A binder for this site on the ArsC/Spx/MgsR family protein of Saccharicrinis aurantiacus must cover a chemically mixed surface, in which loops and helices place charged side chains and exposed backbone beside proline, leucine and isoleucine. Burying the nonpolar groups is generally favorable, whereas taking water from their polar neighbors carries a cost.

Target sequence: MKVIFFEKPGCINNTKQKALLAEHNVEVEAKSLLTEQWTKESLRPFFGNLPINKWFNSTAPSIKNGNIKPSDFDEESAIEVMLKEPLLIRRPLMIIDGHRVCGFDHPKVQKLINNIDTSELLVCPQQNNKCD

Starting binder sequence: NKLSPSSRMRRIMRNMMLEMLEDMSDEIYLMLMALGPGGDPEMKAMLERRLAMIFAMKQRLAQ

The two are predicted to dock like this:
């Protein structure tokens, strides 16, 4: 089975995620999320029904420094700012059997690695004491 | 799998260094985006070399 994986090149978490998919016989075609020529039409479907604050990469420089707050955005303005600054986009974005999804915790992604899709253990963002 | 205080400290320090390297790479990506396709190719090459060095450092720390 082959998937498309939009990553930040060199990101350790994205690298671990690709390795885990490969361990489960998933062929990964990696693309750079940062250099992809996104349009509103190509980007919006990845977020599906996620609340807007779940579209953002909370570790992005503009969010960390307070210049951008995800709560200030609606659907259109969130997409517009992400087209200008792709580092804001939550990673990974993936295409699985033609379905566009956001986040490694997505049920379609978790099914590829035989995990229960309600588990939140794979989303472990800011706890310095947790093992990955 | 209970971590000792010294093992916990080493993990905290490693994670802090990895976060710092992530931040540095993000700043380089921002500089590359600001430079644009018509920007100075020598500056682009220098930024890409720095990025490759950061990738190598992150790889070593993650092992």

All structures and effects described here are computed rather than measured, with each outcome resting on how a predicted interface is rated.

The binder is a 63-residue minibinder that meets the target with two helices. In the starting model, the first helix runs past target Lys8, Leu34, Pro61, Lys64 and Leu87, and the second lies against target Pro9, Gly10 and Ile12. Each mutant is made from the best design so far and compared with it.

The first mutant changes binder methionine 33 to arginine, on the first helix, where the methionine only grazes target Pro86. The replacement is predicted to strengthen binding and is carried forward. Arg33 rests against Pro86 and hydrogen-bonds to the backbone of target Leu83 and Lys84. The gain probably comes from the guanidinium group, which can donate hydrogen bonds to backbone carbonyls as methionine cannot.

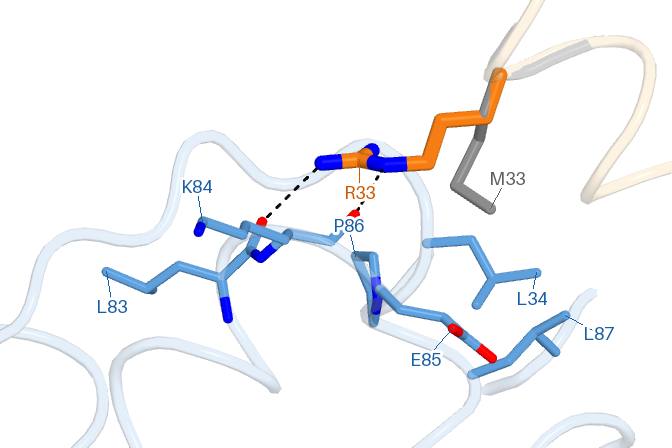
Methionine 33 to arginine, with the old side chain in gray, the new one in orange, and target residues including Leu83, Lys84 and Pro86 in blue. Each close-up shows one of several predicted models, with close polar atoms joined by dashes; the text goes by what most predictions agree on, which may be fewer bonds.

Changing aspartate 23 to lysine alters a first-helix residue that forms a salt bridge with target Lys64. The calculation strongly disfavors this mutant, and Asp23 stays. No reliable binding pose emerges, plausibly because an attraction to Lys64 has become a repulsion between positive charges.

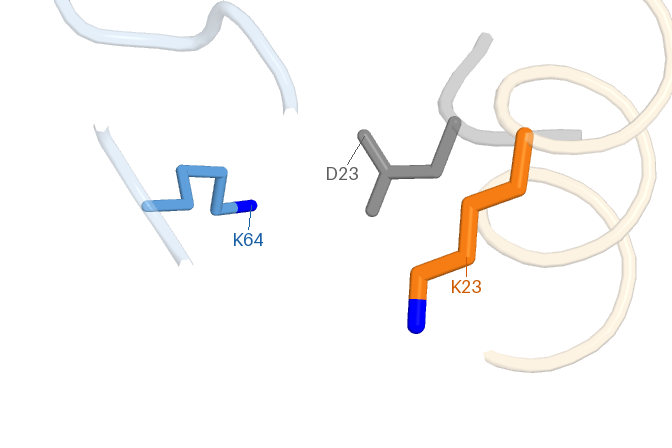
Aspartate 23 to lysine, shown with target Lys64.

On the second helix, phenylalanine 55 to isoleucine is combined with lysine 58 to alanine. Phe55 lies against target Gly10, while Lys58 hydrogen-bonds to the Gly10 backbone and touches target Ile12. Together the replacements are predicted to strengthen binding greatly, and both are kept. Ile55 still meets Gly10 and Ala58 still meets Ile12, although the hydrogen bond is gone. Smaller side chains may let the helix settle more comfortably, and removing Lys58 may relieve repulsion from target Lys8, which is close to it in the starting model. Neither replacement can be credited separately.

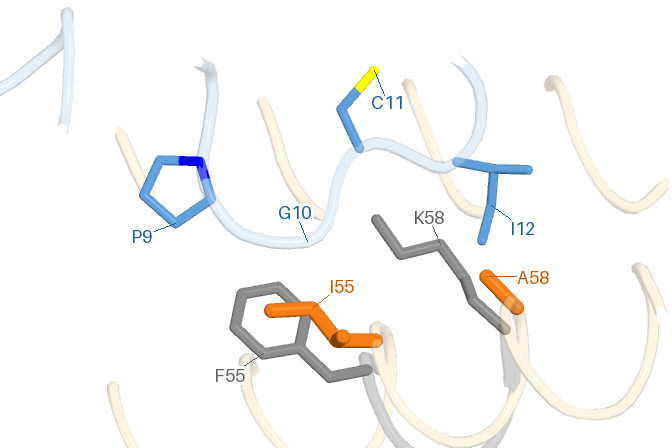
Phenylalanine 55 to isoleucine and lysine 58 to alanine, beside target Pro9, Gly10, Cys11 and Ile12.

The next mutant pairs glutamate 19 to aspartate with glutamine 59 to arginine. Glu19, on the first helix, has no lasting contact with the target, and Gln59, on the second, brushes target Ile12. Predicted binding is essentially unchanged, so neither is adopted. Asp19 finds no partner and Arg59 remains at the fringe of Ile12, consistent with both positions being peripheral.

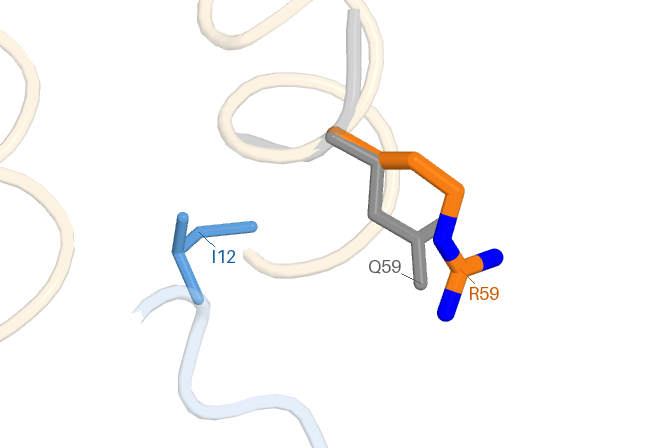
Glutamine 59 to arginine, shown with target Ile12.

Methionine 20 to lysine and serine 25 to glutamate both fall on the first helix. Met20 makes no persistent target contact, whereas Ser25 hydrogen-bonds to target Lys8. This pair is predicted to weaken binding and is set aside. Lys20 remains without a partner, and Glu25 only skims target Lys8 and Gly10. Binder Glu22 loses its backbone hydrogen bond with Lys8, although binder Gln59 gains contact with target Ile12. Disturbed bonding around Lys8 is a likely cause, but this mutant alone cannot separate the replacements.

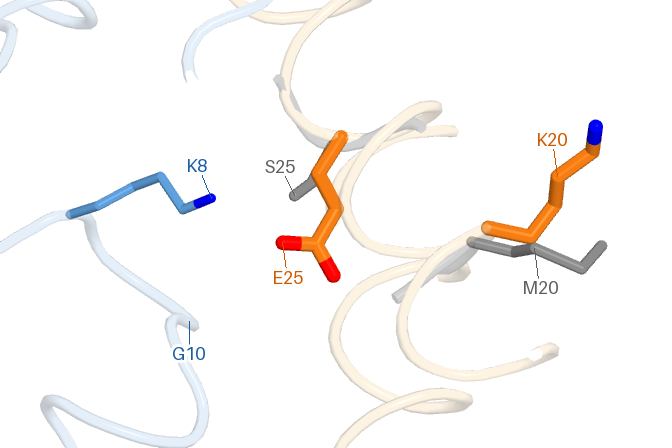
Serine 25 to glutamate and methionine 20 to lysine, with target Lys8 and Gly10.

Lysine 2 to histidine, in the binder's N-terminal loop, is tested along with glutamate 19 to aspartate. Neither original residue steadily engages the target. The calculation is indifferent to the pair, and the best design so far stands. His2 and Asp19 are likewise unengaged. A hydrogen bond appears between binder Arg33 and the backbone of target Leu34, without evident benefit.

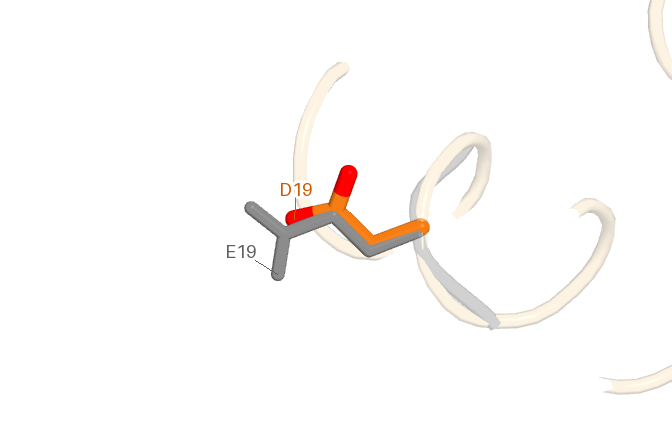
Glutamate 19 to aspartate, with no target residue near enough to draw.

Another first-helix mutant combines glutamate 22 to aspartate with tyrosine 29 to tryptophan. Glu22 forms salt bridges with target Lys8 and Arg91, as well as a backbone hydrogen bond with Lys8. Tyr29 lies against target Lys8 and Leu34 and hydrogen-bonds to the backbone of target Pro9. Computed binding stays about level, and the replacements are not retained. Asp22 keeps the interactions with Lys8 but loses Arg91, while Trp29 trades Lys8 and Pro9 for target Thr35 and still covers Leu34. A shorter acid and a larger ring seem tolerable together, although opposing effects could be cancelling.

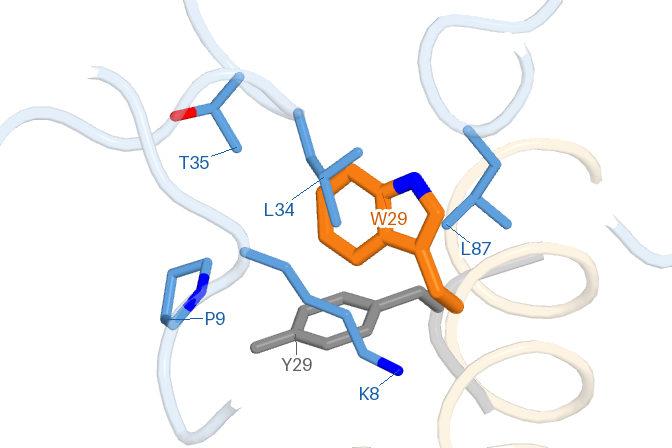
Tyrosine 29 to tryptophan, among target Lys8, Pro9, Leu34, Thr35 and Leu87.

Serine 25 to glutamate is then made alone, replacing the hydroxyl that hydrogen-bonds to target Lys8. It is disfavored by the calculation, so Ser25 remains. Glu25 makes only glancing contact with Lys8, binder Glu22 again loses its backbone hydrogen bond, and binder Ala58 comes away from target Ile12. The penalty therefore does not require a change at position 20. Despite its complementary charge, glutamate appears too long for the place that serine occupies.

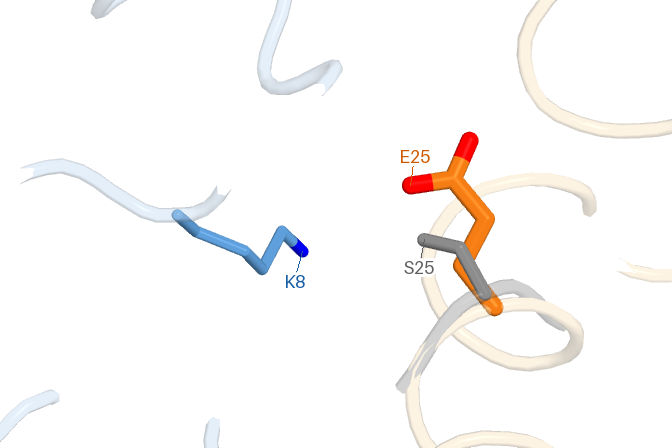
Serine 25 to glutamate, shown with target Lys8.

Glutamate 22 to tyrosine is next paired with arginine 33 to glutamine. Glu22 bridges target Lys8 and Arg91, and Arg33 contacts target Pro86 and the backbone of Leu83 and Lys84. The combination is predicted to weaken binding severely and is discarded. The binder can no longer be placed with confidence. Losing the acid, losing the reach of arginine, or both could be responsible.

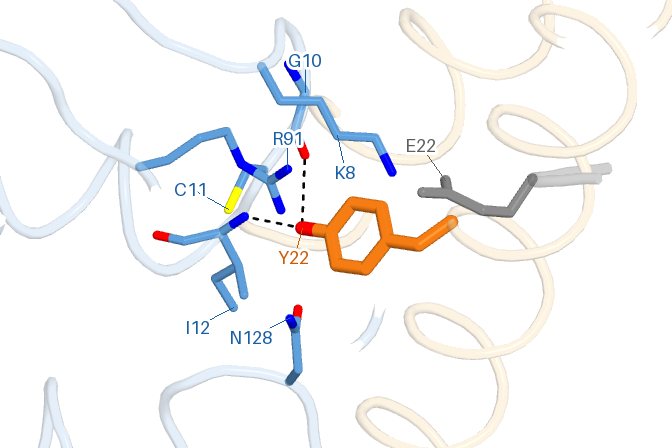
Glutamate 22 to tyrosine, with target residues including Lys8, Ile12 and Arg91.

Made singly, glutamate 22 to tyrosine replaces the partner of target Lys8 and Arg91 while binder Arg33 stays in place. The calculation strongly disfavors this mutant too, and Glu22 is retained. Again there is no dependable pose, so this replacement is sufficient for a large loss. A bulky neutral ring is presumably a poor substitute for a carboxylate beside basic residues.

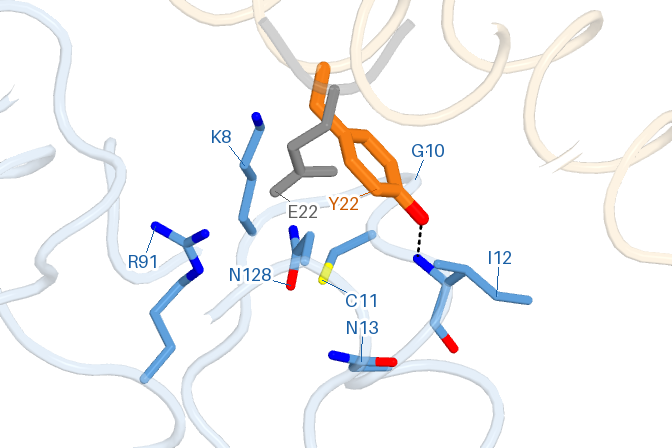
Glutamate 22 to tyrosine, with target residues including Lys8, Asn13 and Arg91.

Isoleucine 54 to leucine exchanges isomers at a second-helix position that has no stable contact with the target. It is predicted to weaken binding greatly and is dropped. Leu54 has no such contact either, so the contacts do not explain the result. An effect on packing within the binder is possible but unproven.

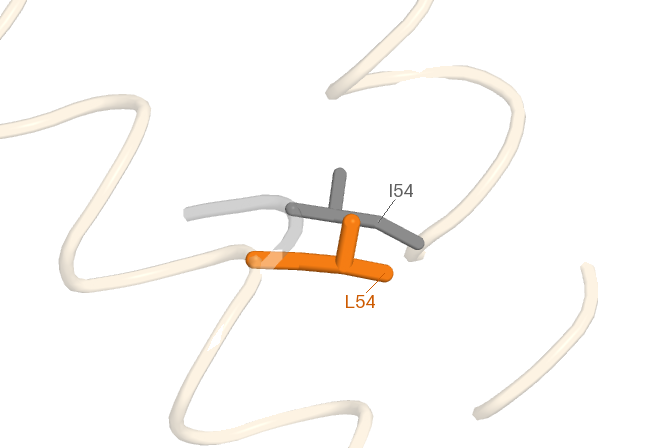
Isoleucine 54 to leucine, with no target residue within drawing range.

Aspartate 26 to alanine and glutamate 27 to asparagine alter neighbors on the first helix. Asp26 forms a salt bridge with target Lys8 and sits against target Pro61 and Leu87, while Glu27 scarcely reaches Pro61. The pair is heavily disfavored by the calculation, and both acids stay. No trustworthy pose is obtained. Loss of the Asp26 salt bridge is a plausible cause, although a contribution from position 27 cannot be excluded.

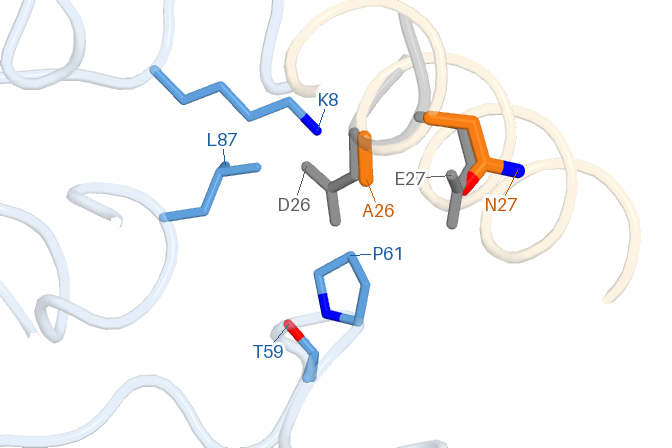
Aspartate 26 to alanine and glutamate 27 to asparagine, overlaid on the earlier design's pose with target Lys8, Thr59, Pro61 and Leu87.

Methionine 9 to glutamate introduces a charge early in the first helix, where the methionine has no regular target partner. Predicted binding is much the same, and the replacement is not kept. Glu9 also stays out of the interface, which probably accounts for the lack of effect.

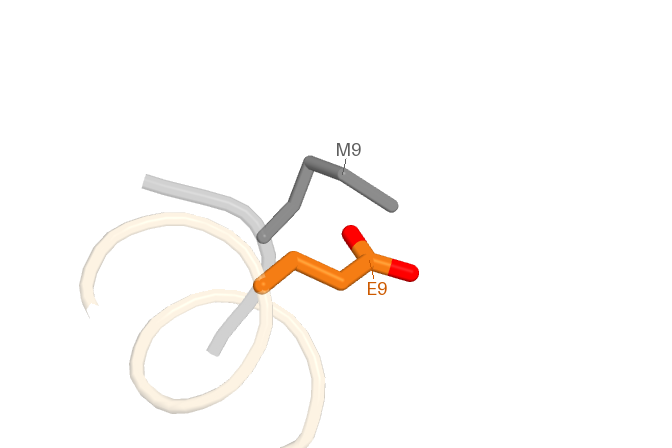
Methionine 9 to glutamate, with no target residue close enough to show.

In the binder's N-terminal loop, leucine 3 to methionine replaces a residue without sustained target contact. The calculation shows no clear preference, so Leu3 remains. Met3 acquires no contact, and exchanging nonpolar side chains here seems to matter little.

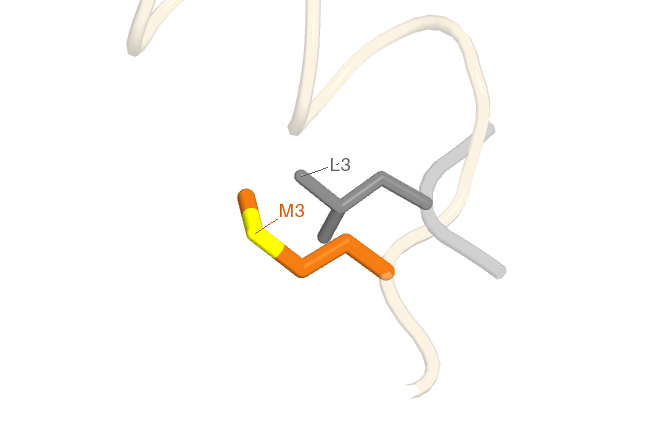
Leucine 3 to methionine, with the target too distant to be drawn.

Glutamate 27 to arginine is combined with tyrosine 29 to phenylalanine. Glu27 lightly touches target Pro61, and Tyr29 covers target Lys8 and Leu34 while hydrogen-bonding to the Pro9 backbone. The mutant is predicted to weaken binding and is not carried forward. Arg27 has no steady partner, and Phe29 lies against Lys8, Pro9 and Leu34 without the hydrogen bond. The missing hydroxyl may matter, but the Trp29 mutant also lacks that bond and shows no net penalty. Added positive charge near a lysine-bearing surface is another candidate.

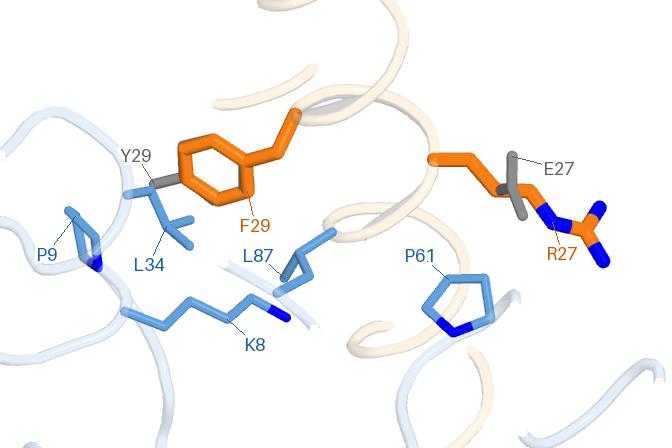
Tyrosine 29 to phenylalanine and glutamate 27 to arginine, with target Lys8, Pro9, Leu34, Pro61 and Leu87.

On the second helix, arginine 49 to methionine accompanies isoleucine 55 to glutamine. Arg49 does not consistently touch the target, and Ile55 rests on target Gly10. The calculation disfavors the pair, leaving the best design so far in place. Met49 makes no steady contact, while Gln55 keeps Gly10 and adds a hydrogen bond to the backbone of target Pro9. That bond may not repay the cost of desolvating an amide, or the replacement at position 49 may act indirectly.

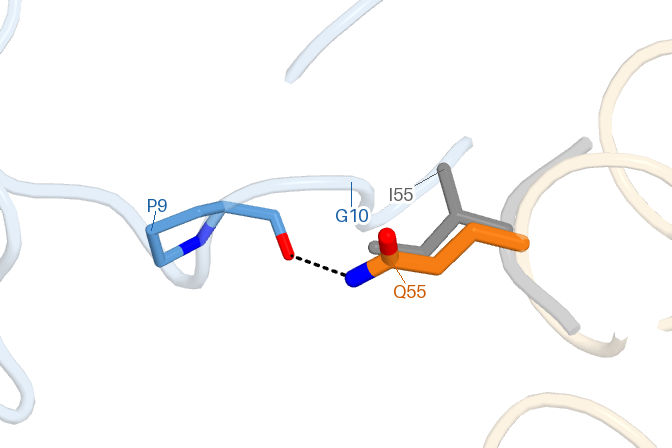
Isoleucine 55 to glutamine, beside target Pro9 and Gly10.

Aspartate 26 to glutamine puts a longer, neutral side chain where the acid pairs with target Lys8 and contacts Pro61 and Leu87. This is predicted to weaken binding sharply, and Asp26 is kept. The pose becomes too uncertain to assign contacts. Lost charge and extra length could both contribute.

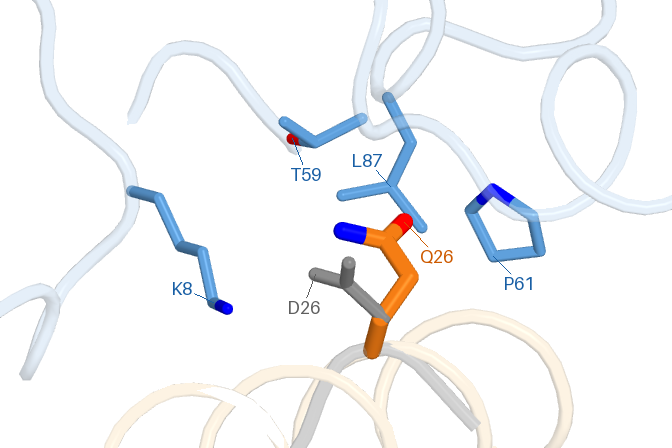
Aspartate 26 to glutamine, overlaid on the earlier design's pose with target Lys8, Thr59, Pro61 and Leu87.

Glutamate 22 to tryptophan places an indole at the position that bridges target Lys8 and Arg91. The mutant is strongly disfavored by the calculation and is not adopted. As with tyrosine, no convincing pose is found. Since the mutant containing aspartate is tolerated, the position appears to need negative charge, modest bulk, or both.

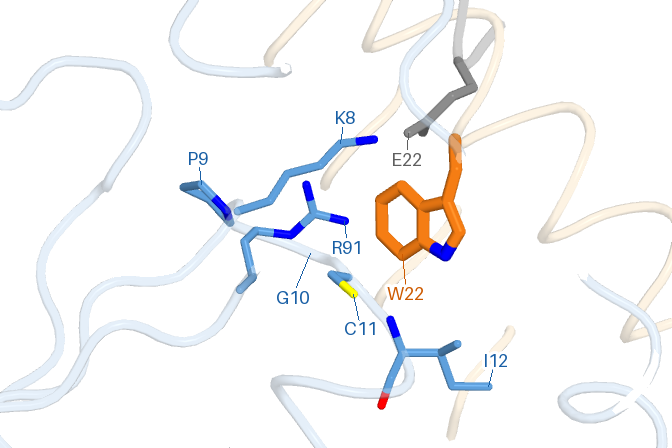
Glutamate 22 to tryptophan, with target residues including Lys8, Gly10 and Arg91.

Aspartate 26 to asparagine substitutes an amide of similar shape for the carboxylate that pairs with target Lys8 beside Pro61 and Leu87. The replacement is predicted to weaken binding, though less than glutamine does, and Asp26 stays. Asn26 preserves the contacts with Pro61 and Leu87 and forms a hydrogen bond to Lys8 in place of the salt bridge. The comparison suggests that aspartate's size maintains the fit and its charge adds further attraction.

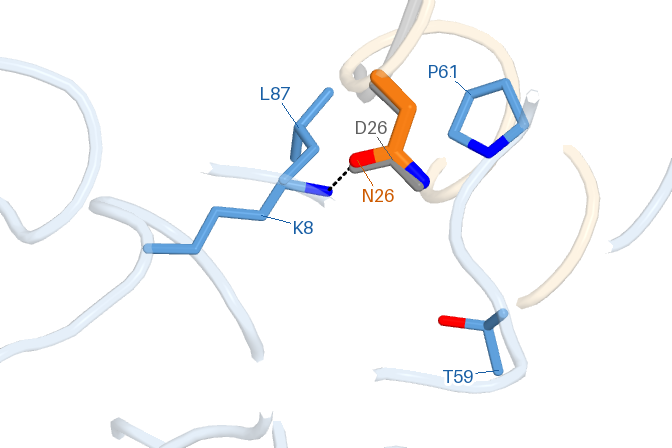
Aspartate 26 to asparagine, with target Lys8, Thr59, Pro61 and Leu87.

The best design overall carries methionine 33 to arginine, phenylalanine 55 to isoleucine and lysine 58 to alanine. It is predicted to bind far more strongly than the starting design, and its interface is modelled with confidence.

Final binder sequence: NKLSPSSRMRRIMRNMMLEMLEDMSDEIYLMLRALGPGGDPEMKAMLERRLAMIIAMAQRLAQ

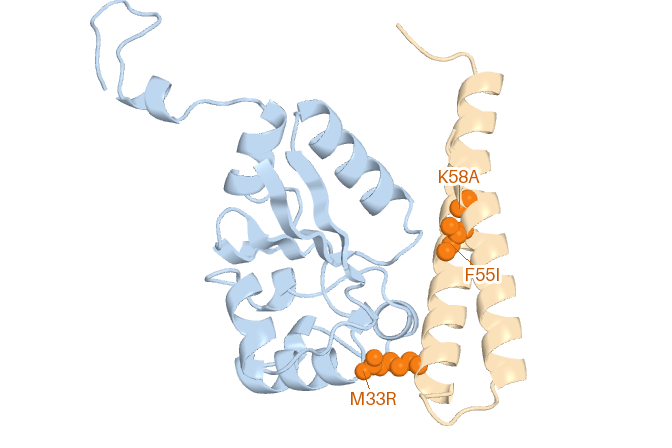
The whole final complex, with the target in pale blue, the binder in pale orange, and side chains that differ from the start as orange spheres.

Against this target, the predictions favor a first helix that surrounds target Lys8 with closely fitted partners. These are an acid at binder position 22, where glutamate also reaches target Arg91, a small hydrogen-bonding serine at 25, and aspartate at 26. Binder Tyr29 covers target Lys8 and Leu34, and tryptophan is tolerated there in combination with Asp22. Further out, the predictions favor aspartate at 23, facing target Lys64, and arginine at 33, reaching the backbone of target Leu83 and Lys84. On the second helix, they favor the compact nonpolar pair Ile55 and Ala58 against target Gly10 and Ile12. Binder Leu30, against target Pro61, Glu85 and Leu87, and binder Ala62, against target Ile12, complete the modelled interface but are untested.

The predictions argue against aromatic residues at binder position 22, lysine at 23, glutamate at 25 and neutral substitutes at 26. They also disfavor Arg27 with Phe29, and Met49 with Gln55, each examined only as a pair. The replacements tried at peripheral positions 2, 3, 9, 19 and 59 make little difference, but lack of contact does not guarantee tolerance, since isoleucine at 54 is strongly favored over leucine.